The starting design was an 80-residue helical minibinder that lay against a gene transfer agent family protein from Pseudomonadota, mainly through its first helix. The target sequence may represent a single domain of that protein.

Target sequence: MANRLRGESEITLGGVTYRLRPTFAAIMEIEDRLGGVVPLAVRAARGEFGLKDLTVIVWATLNAVEGQKLELAAVGDFILERGIAETTPMVRDVLTQILGGSHDGG

Starting design: MSERERRFLIIALDIWVILAKLREALARLRREGGEEEAEELIDEVEEELEEMIEEEFDEDEEEYEELAEAVRSQIRALRQ

Backbone model:
Amino acid sequence: MANRLRGESEITLGGVTYRLRPTFAAIMEIEDRLGGVVPLAVRAARGEFGLKDLTVIVWATLNAVEGQKLELAAVGDFILERGIAETTPMVRDVLTQILGGSHDGG
Amino acid sequence: MSERERRFLIIALDIWVILAKLREALARLRREGGEEEAEELIDEVEEELEEMIEEEFDEDEEEYEELAEAVRSQIRALRQ
Repeated sequence: MANRLRGESEITLGGVTYRLRPTFAAIMEIEDRLGGVVPLAVRAARGEFGLKDLTVIVWATLNAVEGQKLELAAVGDFILERGIAETTPMVRDVLTQILGGSHDGG
Repeated sequence: MSERERRFLIIALDIWVILAKLREALARLRREGGEEEAEELIDEVEEELEEMIEEEFDEDEEEYEELAEAVRSQIRALRQ
């Protein structure tokens, strides 16, 4: 329970705070759409990381939490409203958790 | 993956976050006519990113070269 809060990122979209949980199923959804997480981190450093990448990662990990559901397009619209740069730290935290395994929350 | 590979990827993600924030700040400064402030910010961030890479990798290592080139390429694009 405490590990969930410490090991899970959060994001506020449209005034509502959501948890982001990189479950195995969420990771598979991310990789199916965007490619493996290792190549993702590499191309992020090269600036080859845009709204679609942010949206898919937030959407997949958000919908992995019971009681949370948003459509992909809605997540994208909220990220545009929130700001791409303001969203990158939360996605960075999610990707870090995936790359590090369950060190903090698993 | 190895601990070295994981550390490289974490630094890569940190660079991404910093450059994303820089891009937003530059757009704001340039809309307000702050070109001199924009150039100063670019210089400061580039130096900070290079120092961050140097703290983790030696200049003769492949990881250093890849991250440094990614930074230089994006900084070059931001200066136009």

Along that helix, binder residues L9, I10, L13, W16, V17 and A20 covered a largely nonpolar, helical surface running from the target's V38 and L99 to its F49 and T88. Binder D14 formed a salt bridge with target R92, and binder E24 rested on target A85, near the like-charged E86. From the third helix, E66, A70 and Q74 gathered around the target's R46.

All structures and outcomes described here came from computational prediction, and none from laboratory measurement. Each step made substitutions in the working design, the best binder found up to that point, and was judged against it.

The first step combined L to N at position 9 with D to L at position 14, and was predicted to be severely damaging. Binder L9 had lain against the target's V38, A41 and L99, while D14 had paired with target R92. The variant could not be placed on the target with confidence. Putting an amide in a nonpolar patch and removing a salt bridge were both plausible causes, and their effects could not be separated.

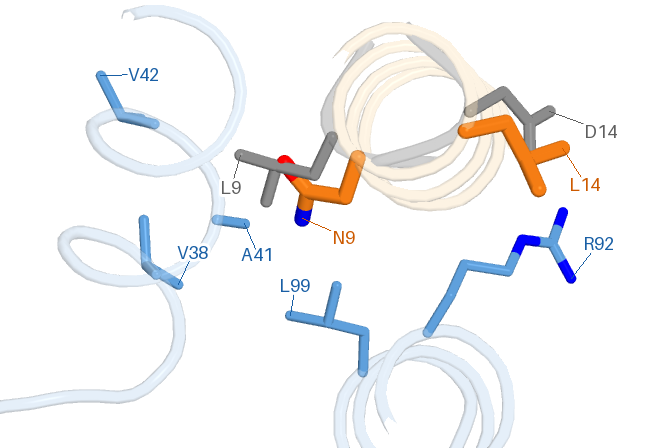
L to N at position 9 and D to L at position 14, overlaid on the earlier design's pose near target V38, A41, R92 and L99, with old side chains gray, new ones orange and target residues blue. Dashes in these pictures mark polar contacts in a single prediction; the description keeps to bonds found in a majority of the models.

With R to M at position 6 and Q to R at position 74, the design underperformed greatly in silico. Binder R6 had only grazed target L99 and G100, whereas Q74 had leaned on target R46 and hydrogen-bonded to the backbone of A45. Again no reliable pose emerged. An arginine beside R46 might have been repelled, although the change at position 6 could also have contributed.

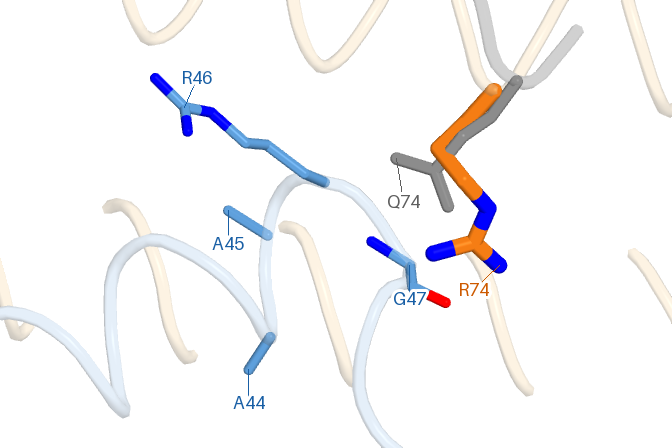
Q to R at position 74, beside target A45, R46 and G47.

L to W at position 9, made alone, was predicted to weaken binding sharply. The tryptophan kept the leucine's contacts with target V38, A41 and L99 and also reached V42. Touching more of the target evidently did not ensure a better fit, and the rigid indole may have been too bulky for this patch.

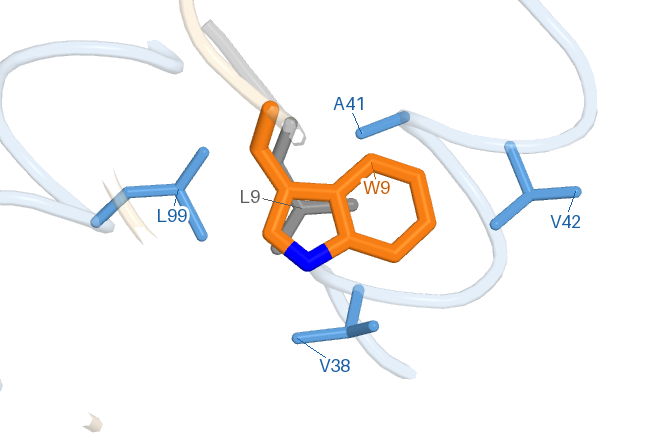
L to W at position 9, among target V38, A41, V42 and L99.

Next came W to M at position 16, which outperformed the working design in silico and was carried forward. The tryptophan had touched target A44, F49, L54, T88, V91 and R92. Methionine gave up L54 and V91 but retained the rest, and binder E24 no longer sat close to the negative charge of target E86. A slimmer, flexible side chain may have let the helix settle more comfortably while keeping the site hydrophobic.

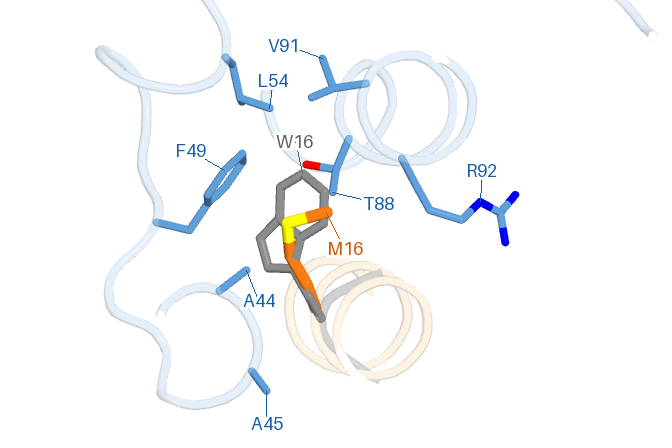
W to M at position 16, with target A44, F49, L54, T88, V91 and R92.

A large predicted loss of binding followed from Q to D at position 74. In the working design as it then stood, the glutamine hydrogen-bonded to the backbone of target R46 and lay against R46 and G47. Aspartate merely brushed this region and formed no salt bridge with the arginine. Being shorter and lacking an amide to donate a hydrogen bond, it probably could not stand in for glutamine.

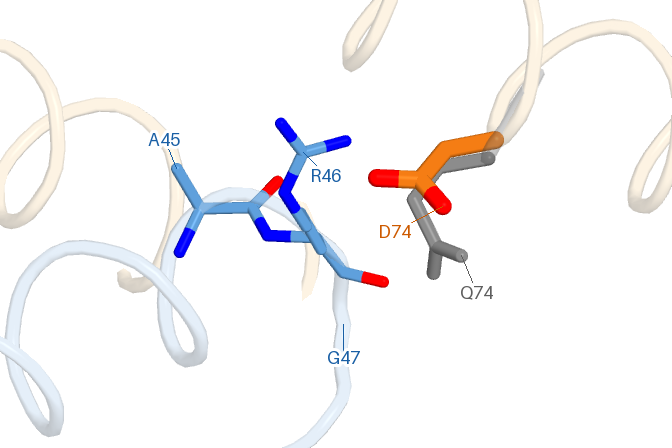
Q to D at position 74, next to target A45, R46 and G47.

The pairing of A to F at position 12 with E to M at position 24 proved highly damaging in the prediction. Where alanine had skimmed target A41 and A45, phenylalanine pressed against both and against V42. Methionine kept the glutamate's contact with target A85 and added E86. Meanwhile, binder E66 and A70 lost their hold on target R46. The ring might have pushed the third helix away, but neither substitution was tested alone.

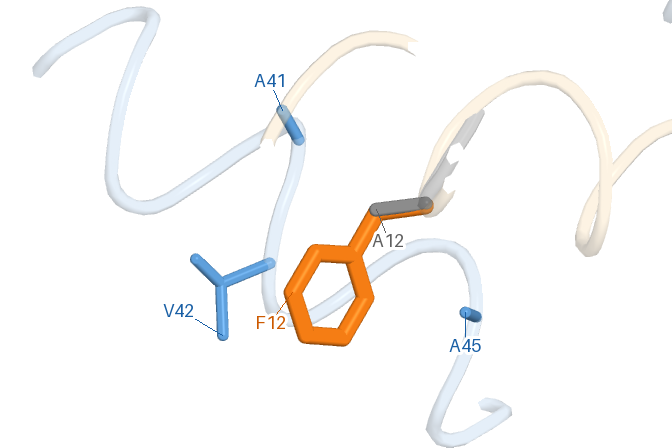
A to F at position 12, facing target A41, V42 and A45.

A to Q at position 70 also fell far short of the working design in silico. Glutamine touched target R46 as alanine had, and binder M1 gained a contact with target L99, but the salt bridge between binder E66 and R46 disappeared. The longer side chain may have crowded the arginine at a spot where a methyl group had fitted.

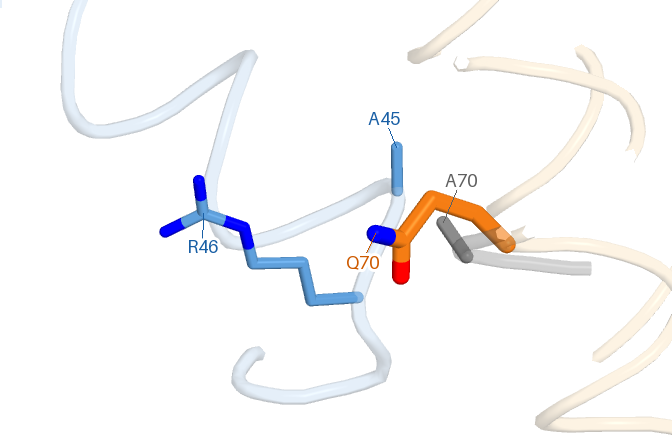
A to Q at position 70, alongside target A45 and R46.

Binding was predicted to be much weaker after V to E at position 17. Valine had nestled against target T88, P89 and R92. Glutamate lost T88 and gained a salt bridge with R92, which already had a partner in binder D14. The new ion pair apparently did not repay the loss of nonpolar packing and the cost of partly burying a charge.

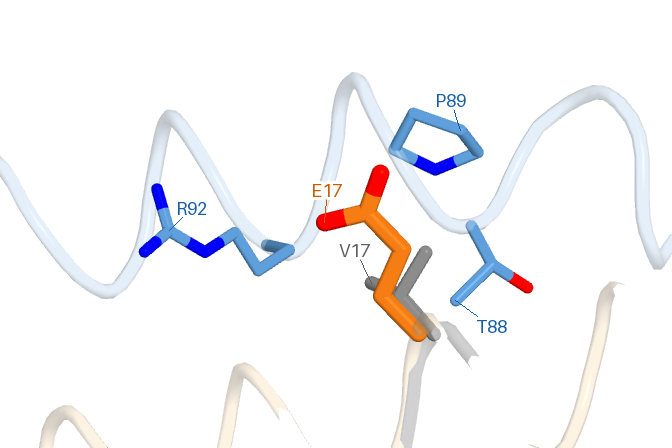
V to E at position 17, against target T88, P89 and R92.

The substitution of E to L at position 50 was predicted to be advantageous, and it joined M16 in the working design. This position lay in the binder's second helix, and neither residue made a persistent contact with the target, so the interface offered no explanation. Leucine might have stabilized the binder itself, by improving packing or by removing a charge from a very acidic stretch.

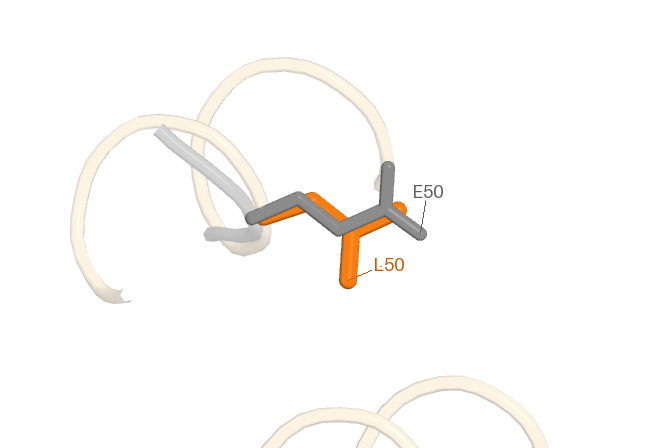
E to L at position 50, with no target residue near enough to be drawn.

A to I at position 12 underperformed by a wide margin in silico. Alanine had lightly touched target A41, A44 and A45, and isoleucine bore more firmly on A41 and A45. However, binder L9 lost target A41, and binder E66 and A70 again parted from target R46. Together with the phenylalanine variant, this suggested that a large side chain here acted as a wedge, displacing other parts of the binder.

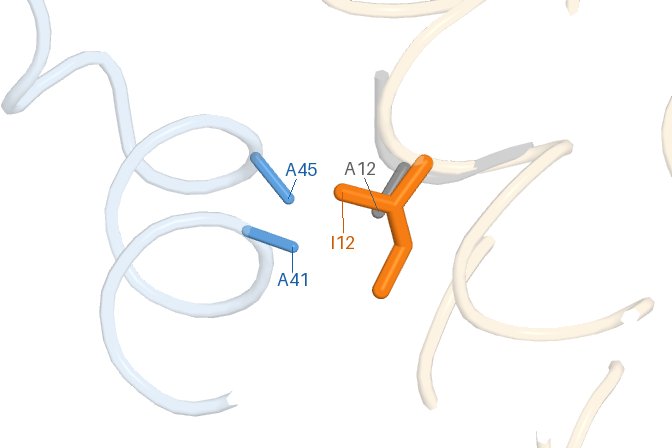
A to I at position 12, opposite target A41 and A45.

L to I at position 9 was predicted to be strongly damaging. Isoleucine met the same target residues as leucine, V38, A41 and L99, while binder I10 lost target T96 and binder M1 picked up L99. These small shifts did not fully explain so large an effect. Since isoleucine matches leucine in size but branches closer to the backbone, the patch seemed sensitive to shape as well as bulk.

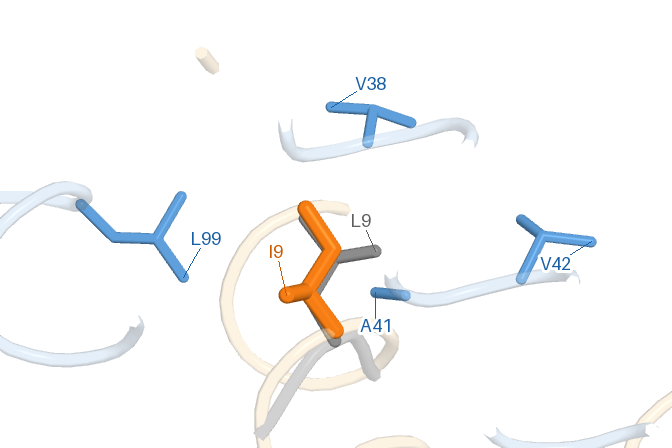
L to I at position 9, with target V38, A41, V42 and L99.

For L to Q at position 13, the prediction was a steep fall in binding. The leucine had sat in the middle of the binder's contact face, against target A41 and L95, and the variant had no dependable placement on the target. A polar amide enclosed by such nonpolar neighbors would probably have shed water without finding hydrogen-bond partners in return.

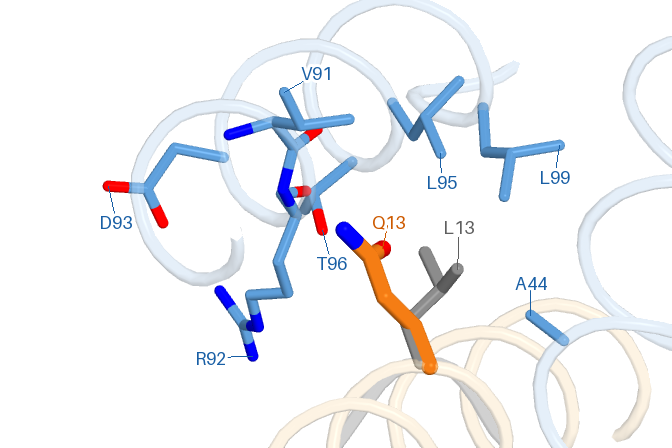
L to Q at position 13, overlaid on the earlier design's pose near target A44, V91, R92, L95 and T96.

R to K at position 6 was predicted to be tolerated, with essentially no change, and the working design kept its arginine. That residue had rested on target G100, whereas lysine only skimmed L99 and G100. At this edge of the interface, one long, positively charged side chain appeared to serve about as well as another.

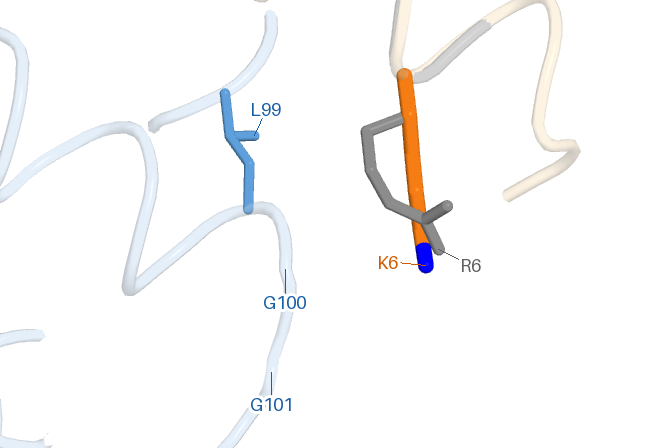
R to K at position 6, near target L99, G100 and G101.

The variant carrying I to Y at position 15 underperformed markedly in silico. Isoleucine had scarcely reached target A45, while tyrosine lay against it and hydrogen-bonded to its backbone. Binder A12 also gained a contact with A45, and binder M1 with target L99, but binder M16 lost target A44. Making room for the ring may have disturbed the seating of the helix by more than the hydrogen bond was worth.

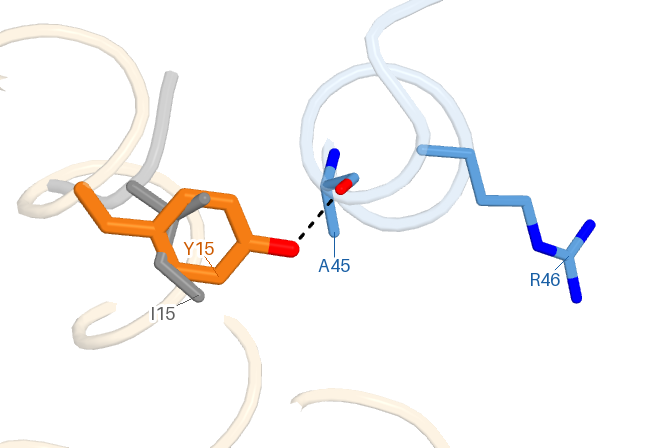
I to Y at position 15, beside target A45 and R46.

K to D at position 21 left predicted binding about the same and was not adopted. Lysine had made glancing contact with target A85 and P89, and aspartate with A85 alone, while binder Q74 gained a contact with target G47. That the charge could be reversed to so little effect suggested a position exposed mostly to solvent.

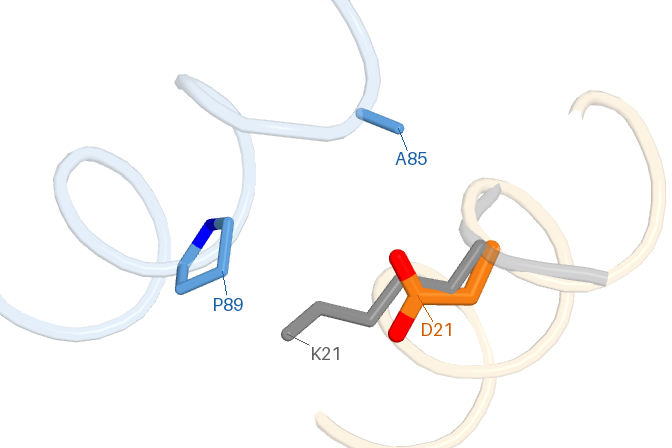
K to D at position 21, near target A85 and P89.

Together, I to L at position 11 and A to F at position 20 were predicted to strengthen binding, and both entered the working design. Position 11 had no lasting contact with the target in either form. At position 20, alanine had reached only target T88, whereas phenylalanine spread across F49, I84, A85 and T88, although binder M16 lost its contact with target R92. Filling this hydrophobic space with an aromatic ring was a plausible source of the gain, but no variant distinguished it from an effect of L11 within the binder.

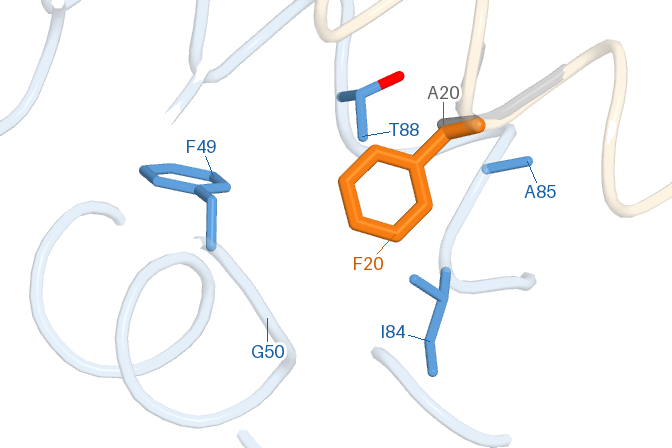
A to F at position 20, among target F49, I84, A85 and T88.

L to V at position 9, combined with A to G at position 70, was predicted to weaken binding. Valine still met target V38, A41 and L99, but glycine only brushed A45 and R46, where alanine had sat against the arginine. New contacts from binder F8 to target V42 and from binder A12 to target A41 did not compensate. Valine's shorter, branched shape, the missing methyl group at position 70 and glycine's tendency to loosen helices could each have played a part.

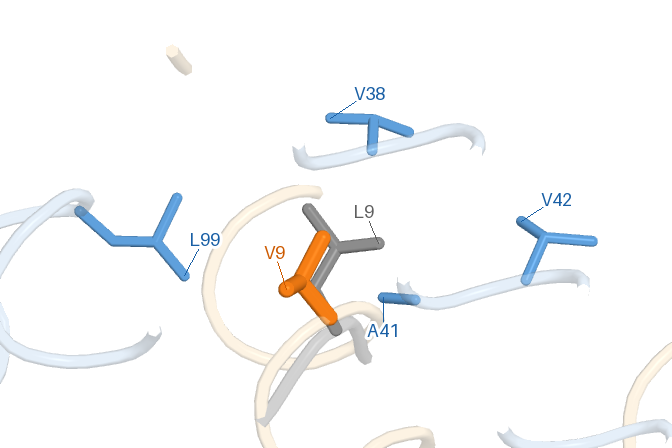
L to V at position 9, with target V38, A41, V42 and L99.

The best design overall therefore carried I to L at position 11, W to M at position 16, A to F at position 20 and E to L at position 50. It far outperformed the starting design in silico, and its interface was predicted with confidence.

Final design: MSERERRFLILALDIMVILFKLREALARLRREGGEEEAEELIDEVEEELLEMIEEEFDEDEEEYEELAEAVRSQIRALRQ

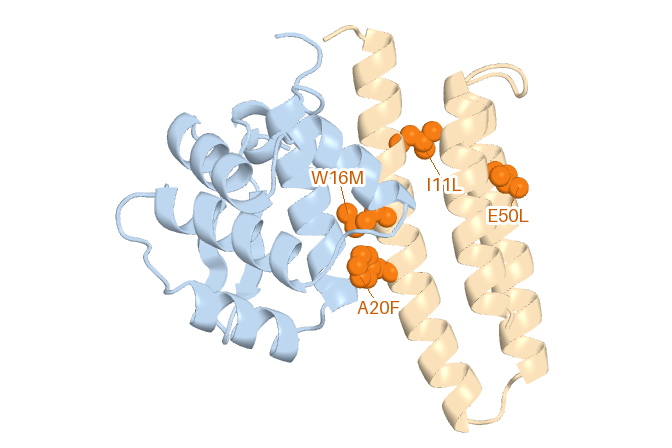
The whole final complex, with the target pale blue, the binder pale orange and the side chains that differ from the start shown as orange spheres.

Against this target, the predictions favored a helix bearing a closely fitted nonpolar stripe. On the binder, this meant leucine at position 9 for target V38, A41 and L99, leucine at 13 for A41 and L95, and valine at 17 for T88, P89 and R92. Flexible methionine was preferred to tryptophan at 16, beside target A44 and F49. Phenylalanine at 20, in the company of L11, suited the space between target F49 and I84. Binder I10 on target T96 and the salt bridge from D14 to target R92 persisted, though neither was tested alone. Around target R46, the preferred arrangement was a small alanine at binder position 70 and a glutamine at 74 able to hydrogen-bond to the target's backbone. Positions 6 and 21 accepted the charged alternatives tried, and leucine at 50 helped from outside the interface.

The predictions disfavored polar or charged groups within the stripe, other side-chain shapes at binder position 9, and added bulk at 12, 15 or 70, near target A41, A45 and R46. An extra contact, hydrogen bond or salt bridge was not enough when it came at the expense of the surrounding fit.